Engineer: The target is an E2 ubiquitin-conjugating enzyme from a flowering plant, and the site spans a helix, neighbouring strands and a loop. The binder is a nanobody.

Target sequence: MSTPAKKRLMRDFKRLQQDPPAGISGAPYDSNIMLWNAVIFGPDDTPWDGGTFKMTLQFSEDYPNKPPRVHFVSRMFHPNIYADGSICLDILQNQWSPIYDVAAILTSIQSLLSDPNPNSPANSEAARLFSENKRDYNRKVREIVEQSWTAD

Starting nanobody: EVQLVESGGGLVQPGGSLRLSCAASGFFFDLYNMSWVRQAPGKGLEWVAVISFDEKKKDYVDSVKGRFTISRDNAKKSLYLQMNSLRAEDTAVYYCARISPIPLSGGRLAIDVRGQGTLVTVSS

Here is the predicted structure of the unmutated complex.
Amino acid sequence: MSTPAKKRLMRDFKRLQQDPPAGISGAPYDSNIMLWNAVIFGPDDTPWDGGTFKMTLQFSEDYPNKPPRVHFVSRMFHPNIYADGSICLDILQNQWSPIYDVAAILTSIQSLLSDPNPNSPANSEAARLFSENKRDYNRKVREIVEQSWTAD
Amino acid sequence: EVQLVESGGGLVQPGGSLRLSCAASGFFFDLYNMSWVRQAPGKGLEWVAVISFDEKKKDYVDSVKGRFTISRDNAKKSLYLQMNSLRAEDTAVYYCARISPIPLSGGRLAIDVRGQGTLVTVSS
């Protein structure tokens, strides 16, 4: 039996296939429409360029009224990304709206990579380097980019 | 269980035609871009053709343009490759392939499901 959440997720997937936003992609598991793999490609002209960052999204039956749980599988070094891969981003928390779909979620996370939010620090070392030593920040980010090519 | 089953291969003379078919099951066929790939004896896999889930986009490797036509029937969950004006260099095992919506590093197309293949031999 198809639930409203599952019907919405099928529509989100069709939308991603039909009109894919640049630099993001995602697909549900074959056996479970409520669990997705996704990839965010590092934006051009940033230290993230060339990166391939893998994520999972876990939806509940309350979707789209509640956001999914989202975390990076790839190792990340970013002011707003915790060590366990979870993401400090307002639209995934208090600013969620049912109007957002999977494409919007992934696009927002991609934008976060190049535009950290200073008001939501999740990694204090990354936040410090971003504000105080951009050269070292960029060096660590490029190491993360290289690691993304070999992480499964 | 996701399955792709190819058929229609065989021995054909140069200049001849074959039509390959692929029956898909175990997934929402009409949501996935699909492809034909081939492997000639002693060679790696070569991408041959791709068709989008909605049939609006088709593309081919240069060596088959004008001779091969990819098509699909979403109601029948089937993928096809019409091969005309066959040449000896078209000899290969042809595979039906599902394209992953999640590309490989560098944005390359990824195949996440492939069938067992059907042999096409073009020989005098």

Analyst: Every structure and effect we discuss is computed, with no binding measurements behind it. Numbering runs sequentially along each chain, without an antibody scheme.

Engineer: What does Y32E in CDR1 do together with I102A in CDR3?

Analyst: The variant is predicted to bind far worse than the start. Binder Tyr32 rests against target Phe13, while Ile102 covers target Gly26, Ala27, Asn37 and Val39 on the strands. Both mutations probably remove nonpolar packing, but the variant cannot be placed reliably, and their effects cannot be separated.

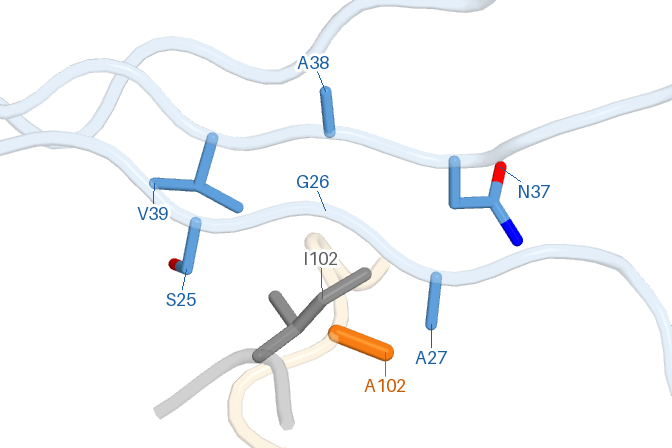
I102A is laid onto the earlier pose near target Gly26, Ala27, Asn37 and Val39, with the old side chain gray, the new one orange and target residues blue. Throughout, dashed lines are the polar contacts of just the one model drawn; only those that persist from model to model count as bonds in the text.

Engineer: And S105N in CDR3?

Analyst: Predicted binding is about the same, so the start remains the current lead. Binder Ser105 has no steady contact, whereas asparagine hydrogen-bonds to the backbone of target Trp149. That bond may only repay the cost of displacing water.

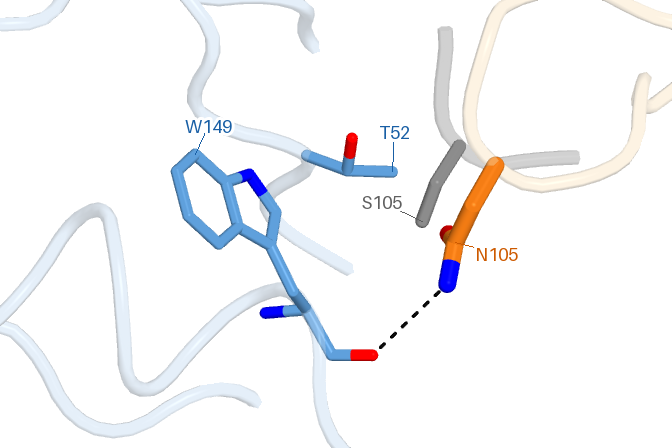
S105N is shown with target Thr52 and Trp149.

Engineer: What about L31D in CDR1?

Analyst: The modelled interaction gets much weaker. Binder Leu31 nestles against Met10, Phe13 and Lys14 of the target helix, and its backbone hydrogen-bonds to target Gln17. Aspartate gives no dependable pose, plausibly because a charge is costly to bury on this greasy patch.

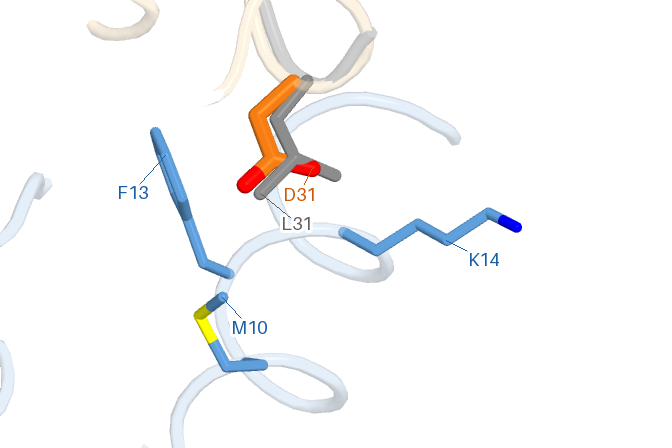
L31D is overlaid on the earlier pose beside target Met10, Phe13 and Lys14.

Engineer: How does L31H compare with the current lead?

Analyst: It is also predicted to bind far worse, with its placement unresolved. Since both a small acid and a polar ring fall short, the helix patch seems to prefer leucine's nonpolar shape.

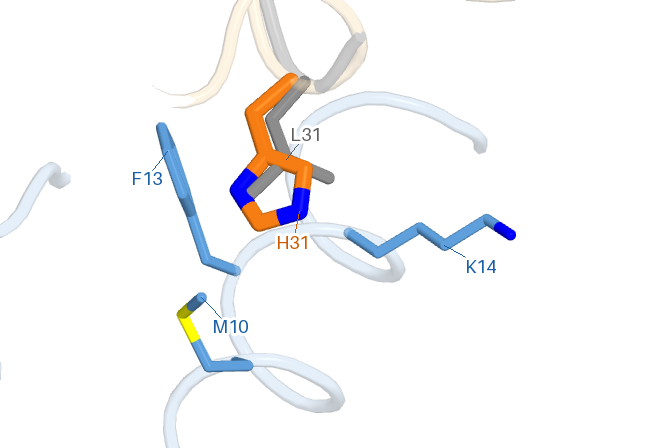
L31H is overlaid on the earlier pose beside target Met10, Phe13 and Lys14.

Engineer: Suppose CDR3 takes I102D and P103T.

Analyst: The modelled interaction weakens. Binder Ile102 lies across the strands and Pro103 meets target Phe41. Polar replacements probably suit these surfaces less well, though the new contacts are uncertain and neither mutation is isolated.

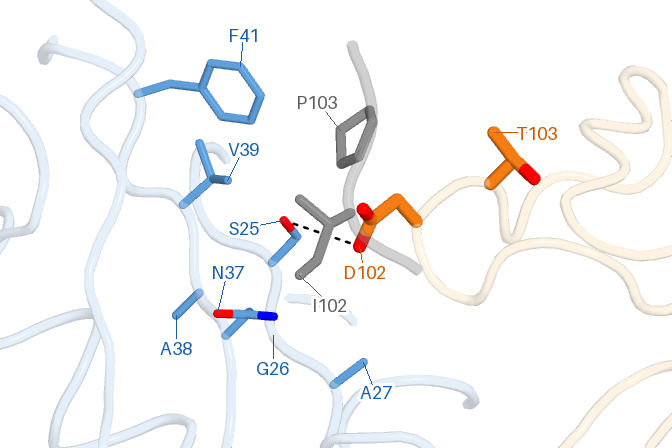
I102D and P103T appear with target Gly26, Ala27, Asn37, Val39 and Phe41.

Engineer: What comes of R98Y with P101I, also in CDR3?

Analyst: This pair is predicted to bind worse. Binder Arg98 forms a salt bridge with target Asp30, and Pro101 fits against target Phe13 and Ala27. Tyrosine lacks the charge and isoleucine the rigid ring. Either could matter, and no trustworthy pose emerges.

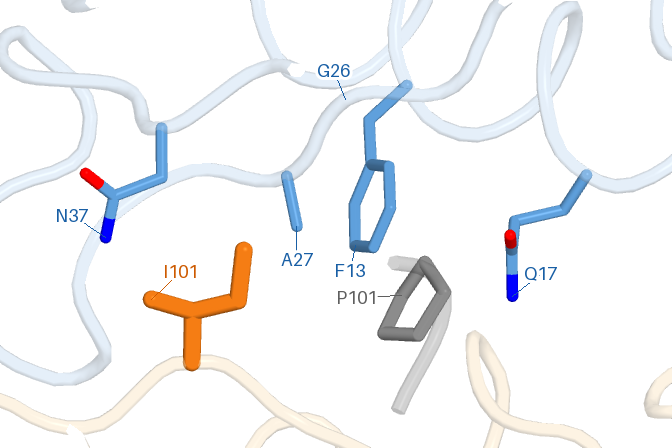
P101I is set on the earlier pose near target Phe13 and Ala27.

Engineer: And P101S alone?

Analyst: The modelled interaction gets weaker. The variant has no clear placement, but I infer that proline helps by filling the space at target Phe13 and Ala27, by stiffening CDR3, or both.

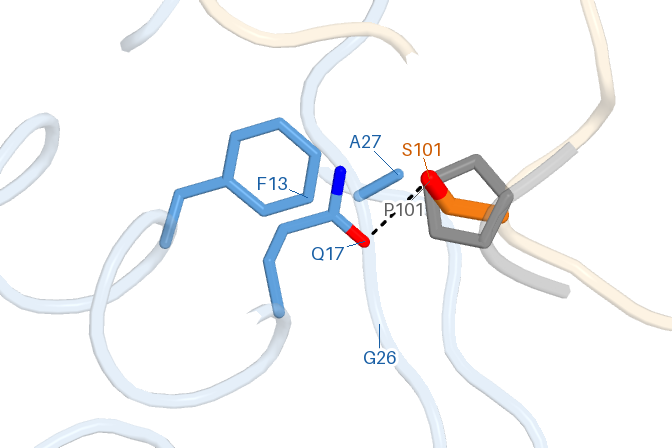
P101S is shown among target Phe13, Gln17, Gly26 and Ala27.

Engineer: What about R98N alone?

Analyst: It is predicted to bind worse. Short, neutral asparagine cannot reproduce the salt bridge to target Asp30. That is a likely cause, although the pose is too uncertain to confirm it.

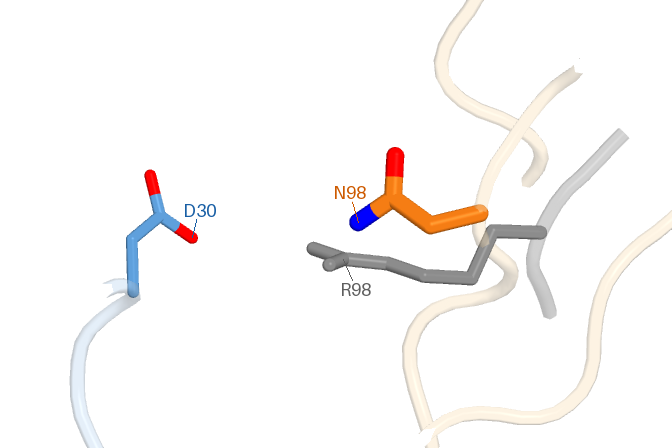
R98N is shown with target Asp30.

Engineer: How does F28L in CDR1 fare with R98Y?

Analyst: Predicted binding is weaker, so the start is still the current lead. Binder Phe28 touches target Met10, but where leucine would sit is unclear. The variant also gives up the charge of Arg98, so I cannot single out F28L.

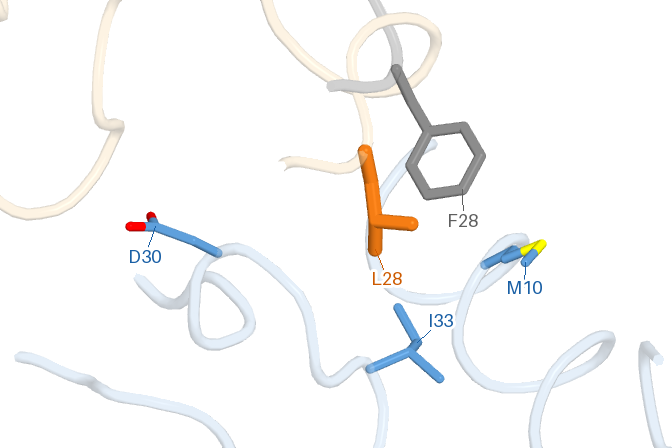
F28L appears beside target Met10, Asp30 and Ile33.

Engineer: What about F28Y with D30E, both in the binder's CDR1?

Analyst: The modelled interaction gets stronger, and this becomes the current lead. Tyr28 keeps the contact with target Met10, extends to target Asp30, Ser31 and Ile33, and hydrogen-bonds to the Ile33 backbone. Binder position 30 has no steady contact before or after. The added hydroxyl is a plausible explanation, but the gain belongs to the pair.

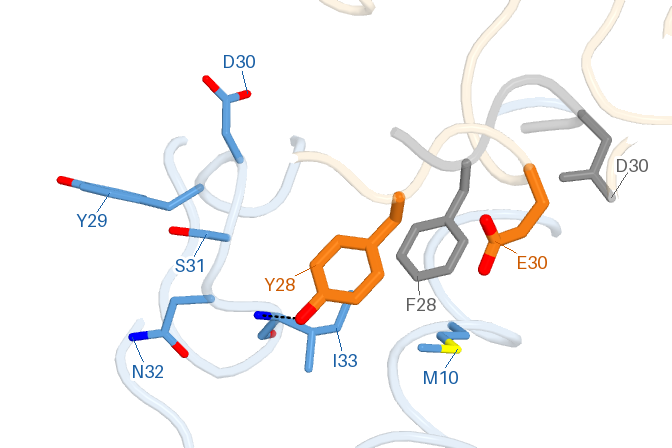
F28Y and D30E are shown with target Met10, Asp30, Ser31 and Ile33.

Engineer: On that background, what does F53Y in CDR2 do with R98Y?

Analyst: The variant is predicted to bind far worse. Binder Phe53 lies along target Lys14, Gln17 and Gln18. A hydroxyl might disturb that fit, but the Arg98 charge goes too, and there is no reliable pose to interpret.

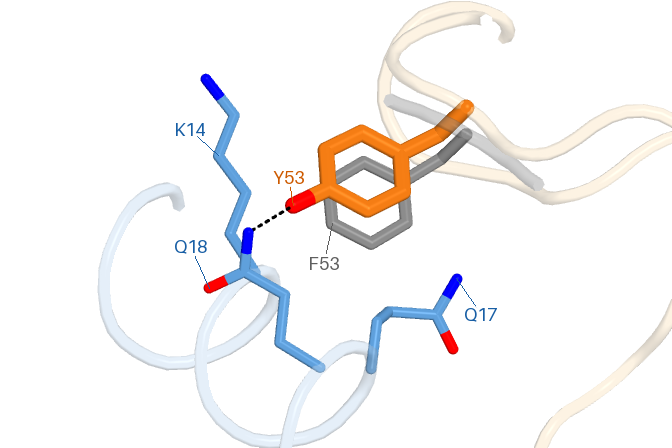
F53Y appears with target Lys14, Gln17 and Gln18.

Engineer: And G107S in CDR3?

Analyst: It is predicted to bind better and joins the current lead. Neither glycine nor serine steadily touches the target here, but binder Ile102 regains contacts with target Gly26 and Ala27 seen in the starting design. Serine may act indirectly by restricting the loop's flexibility.

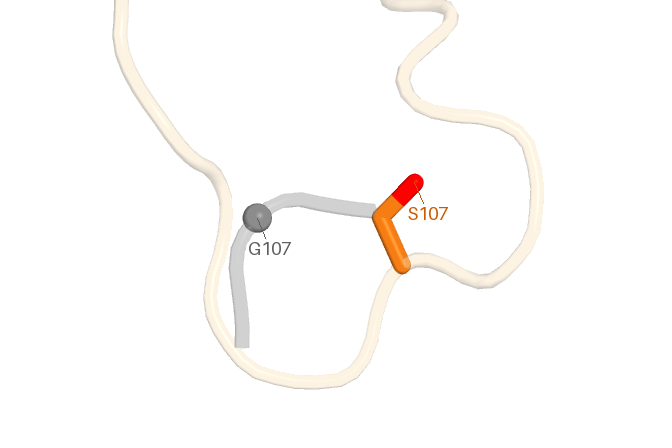
G107S is shown with the old binder laid onto the new pose and no target residue close enough to draw.

Engineer: What happens with Y32V in CDR1?

Analyst: The modelled interaction weakens. Valine still touches target Phe13, while a backbone hydrogen bond from binder Gly26 to target Ser31 disappears. The larger ring may support the local fit better, though the contacts leave the cause open.

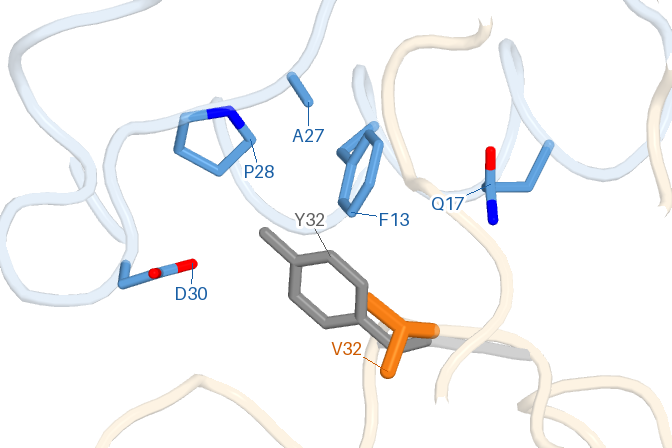
Y32V is shown near target Phe13, Ala27 and Pro28.

Engineer: How about F27R with Y28N in the same loop?

Analyst: Predicted binding is much weaker. Binder Phe27 leans on target Asp30, whereas arginine finds no steady partner despite its opposite charge. Asn28 bonds to the backbone of target Asp30 but gives up tyrosine's packing and its bond to target Ile33. Binder Gly26 also loses its bond to target Ser31. Removing both rings probably leaves this loop poorly seated.

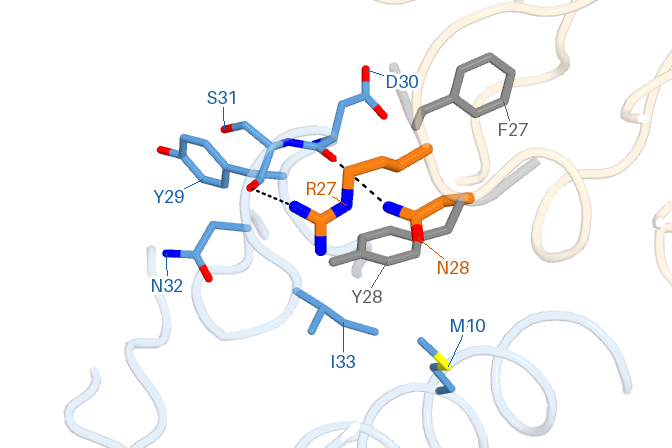
F27R and Y28N appear with target Met10, Asp30, Ser31 and Ile33.

Engineer: What does P103I do in CDR3?

Analyst: It strengthens the modelled interaction and is carried forward. Isoleucine keeps proline's contact with target Phe41 and adds packing and a backbone hydrogen bond with target Ser25. Unlike proline, it has a backbone NH to donate, which may explain the gain. The bond from binder Gly26 to target Ser31 is lost here too, so it appears dispensable.

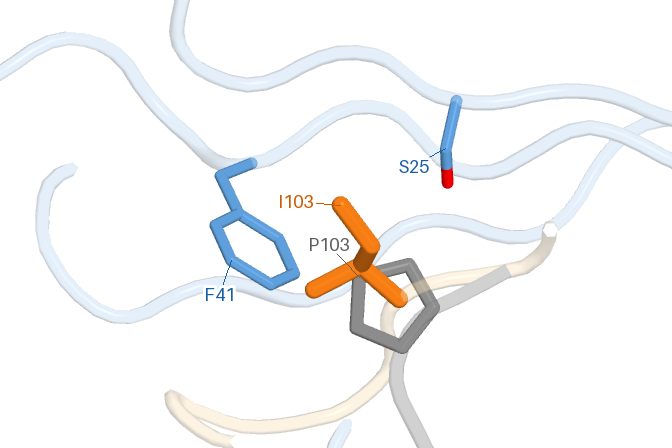
P103I is shown with target Ser25 and Phe41.

Engineer: And R98L together with I102Y?

Analyst: That variant is predicted to bind far worse. Leu98 loses the salt bridge to target Asp30. Tyr102 stays on the strands, trading target Ala27 for Ala38, but binder Ile103 loses its packing against target Ser25 and Phe41, and binder Leu104 leaves target Val39. New contacts from Tyr28 to target Ser31 and Pro101 to target Gln17 do not compensate. Lost charge and added bulk could both contribute.

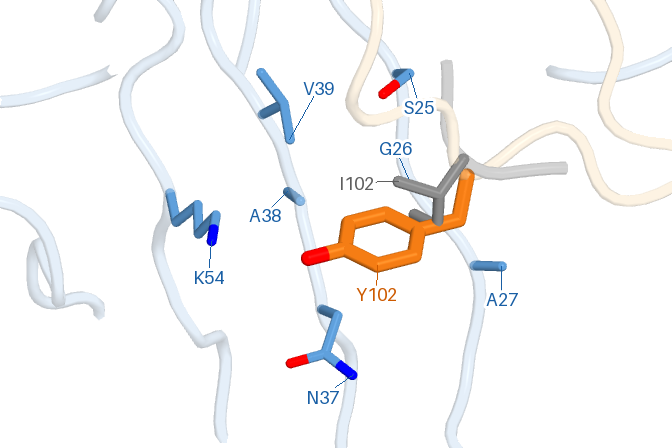
I102Y appears with target Gly26, Ala27, Asn37, Ala38 and Val39.

Engineer: What about P101D?

Analyst: The modelled interaction gets much weaker. Aspartate makes a backbone hydrogen bond to target Ser25 but abandons target Phe13 and Ala27. Binder Ile103 loses its own bond to Ser25 and Ile102 slips off target Val39, although Tyr28 picks up target Asp30 and Ser31. As with serine, losing proline's nonpolar ring seems to unsettle CDR3.

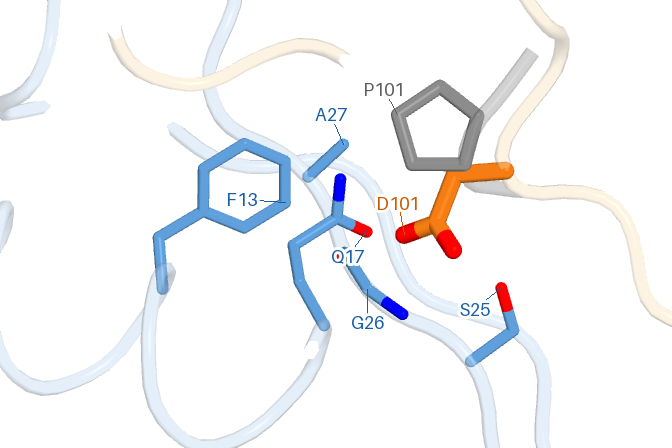
P101D is shown among target Phe13, Ser25 and Ala27.

Engineer: And Y28L in CDR1?

Analyst: Predicted binding is essentially unchanged, and the current lead keeps tyrosine. Here Tyr28 rests on target Met10 and Ile33, while leucine only grazes Met10. The contacts do not explain this tolerance, which cautions against crediting the earlier gain to tyrosine alone.

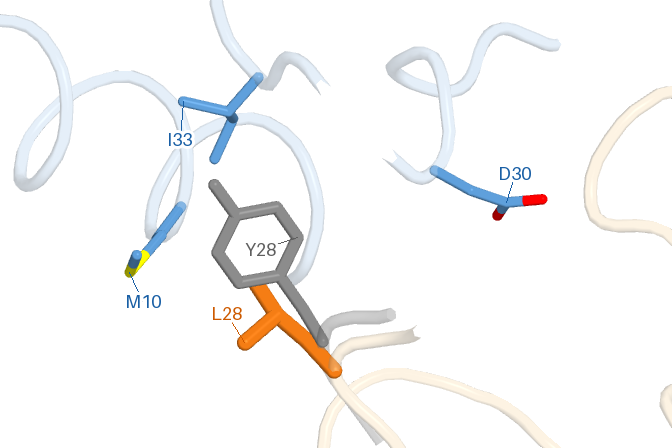
Y28L appears beside target Met10, Asp30 and Ile33.

Engineer: Which design comes out best overall?

Analyst: The one carrying F28Y, D30E, P103I and G107S. It is predicted to bind far better than the start, with moderate confidence in its modelled interface.

Final nanobody: EVQLVESGGGLVQPGGSLRLSCAASGFYFELYNMSWVRQAPGKGLEWVAVISFDEKKKDYVDSVKGRFTISRDNAKKSLYLQMNSLRAEDTAVYYCARISPIILSGSRLAIDVRGQGTLVTVSS

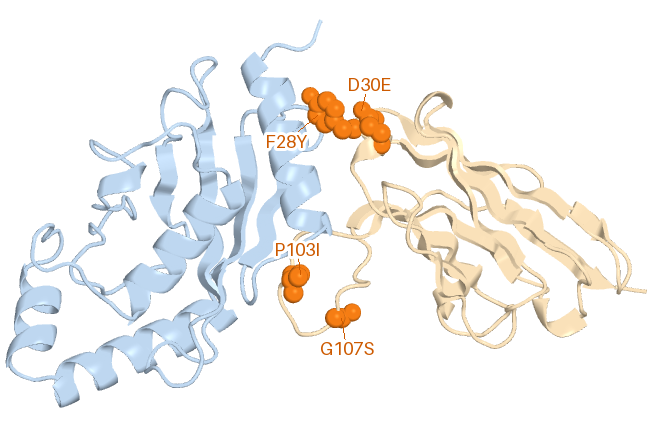
The whole final complex has the target in pale blue and the binder in pale orange, with side chains that differ from the start as orange spheres.

Engineer: So what does this target want from a binder?

Analyst: The predictions favor nonpolar packing beside a salt bridge. On the target helix, that means binder Leu31 against Met10, Phe13 and Lys14, with aromatic Tyr32 nearby. Binder Phe53 also lies there, though its own contribution is never isolated. Toward the strands, they favor rigid Pro101, aliphatic Ile102, and Ile103, which combines packing on target Phe41 with a backbone bond to target Ser25. Binder Ser107 seems to help without touching.

At the target loop, they favor positively charged Arg98 opposite target Asp30, with hydrophobic side chains at binder positions 27 and 28, where the latter accepts tyrosine or leucine. They argue against aspartate or histidine at binder position 31, polar replacements for Pro101, shrinking Tyr32 and removing the Arg98 charge. Small, charged or bulky replacements for Ile102 also look unfavorable, though that evidence comes only from paired mutations.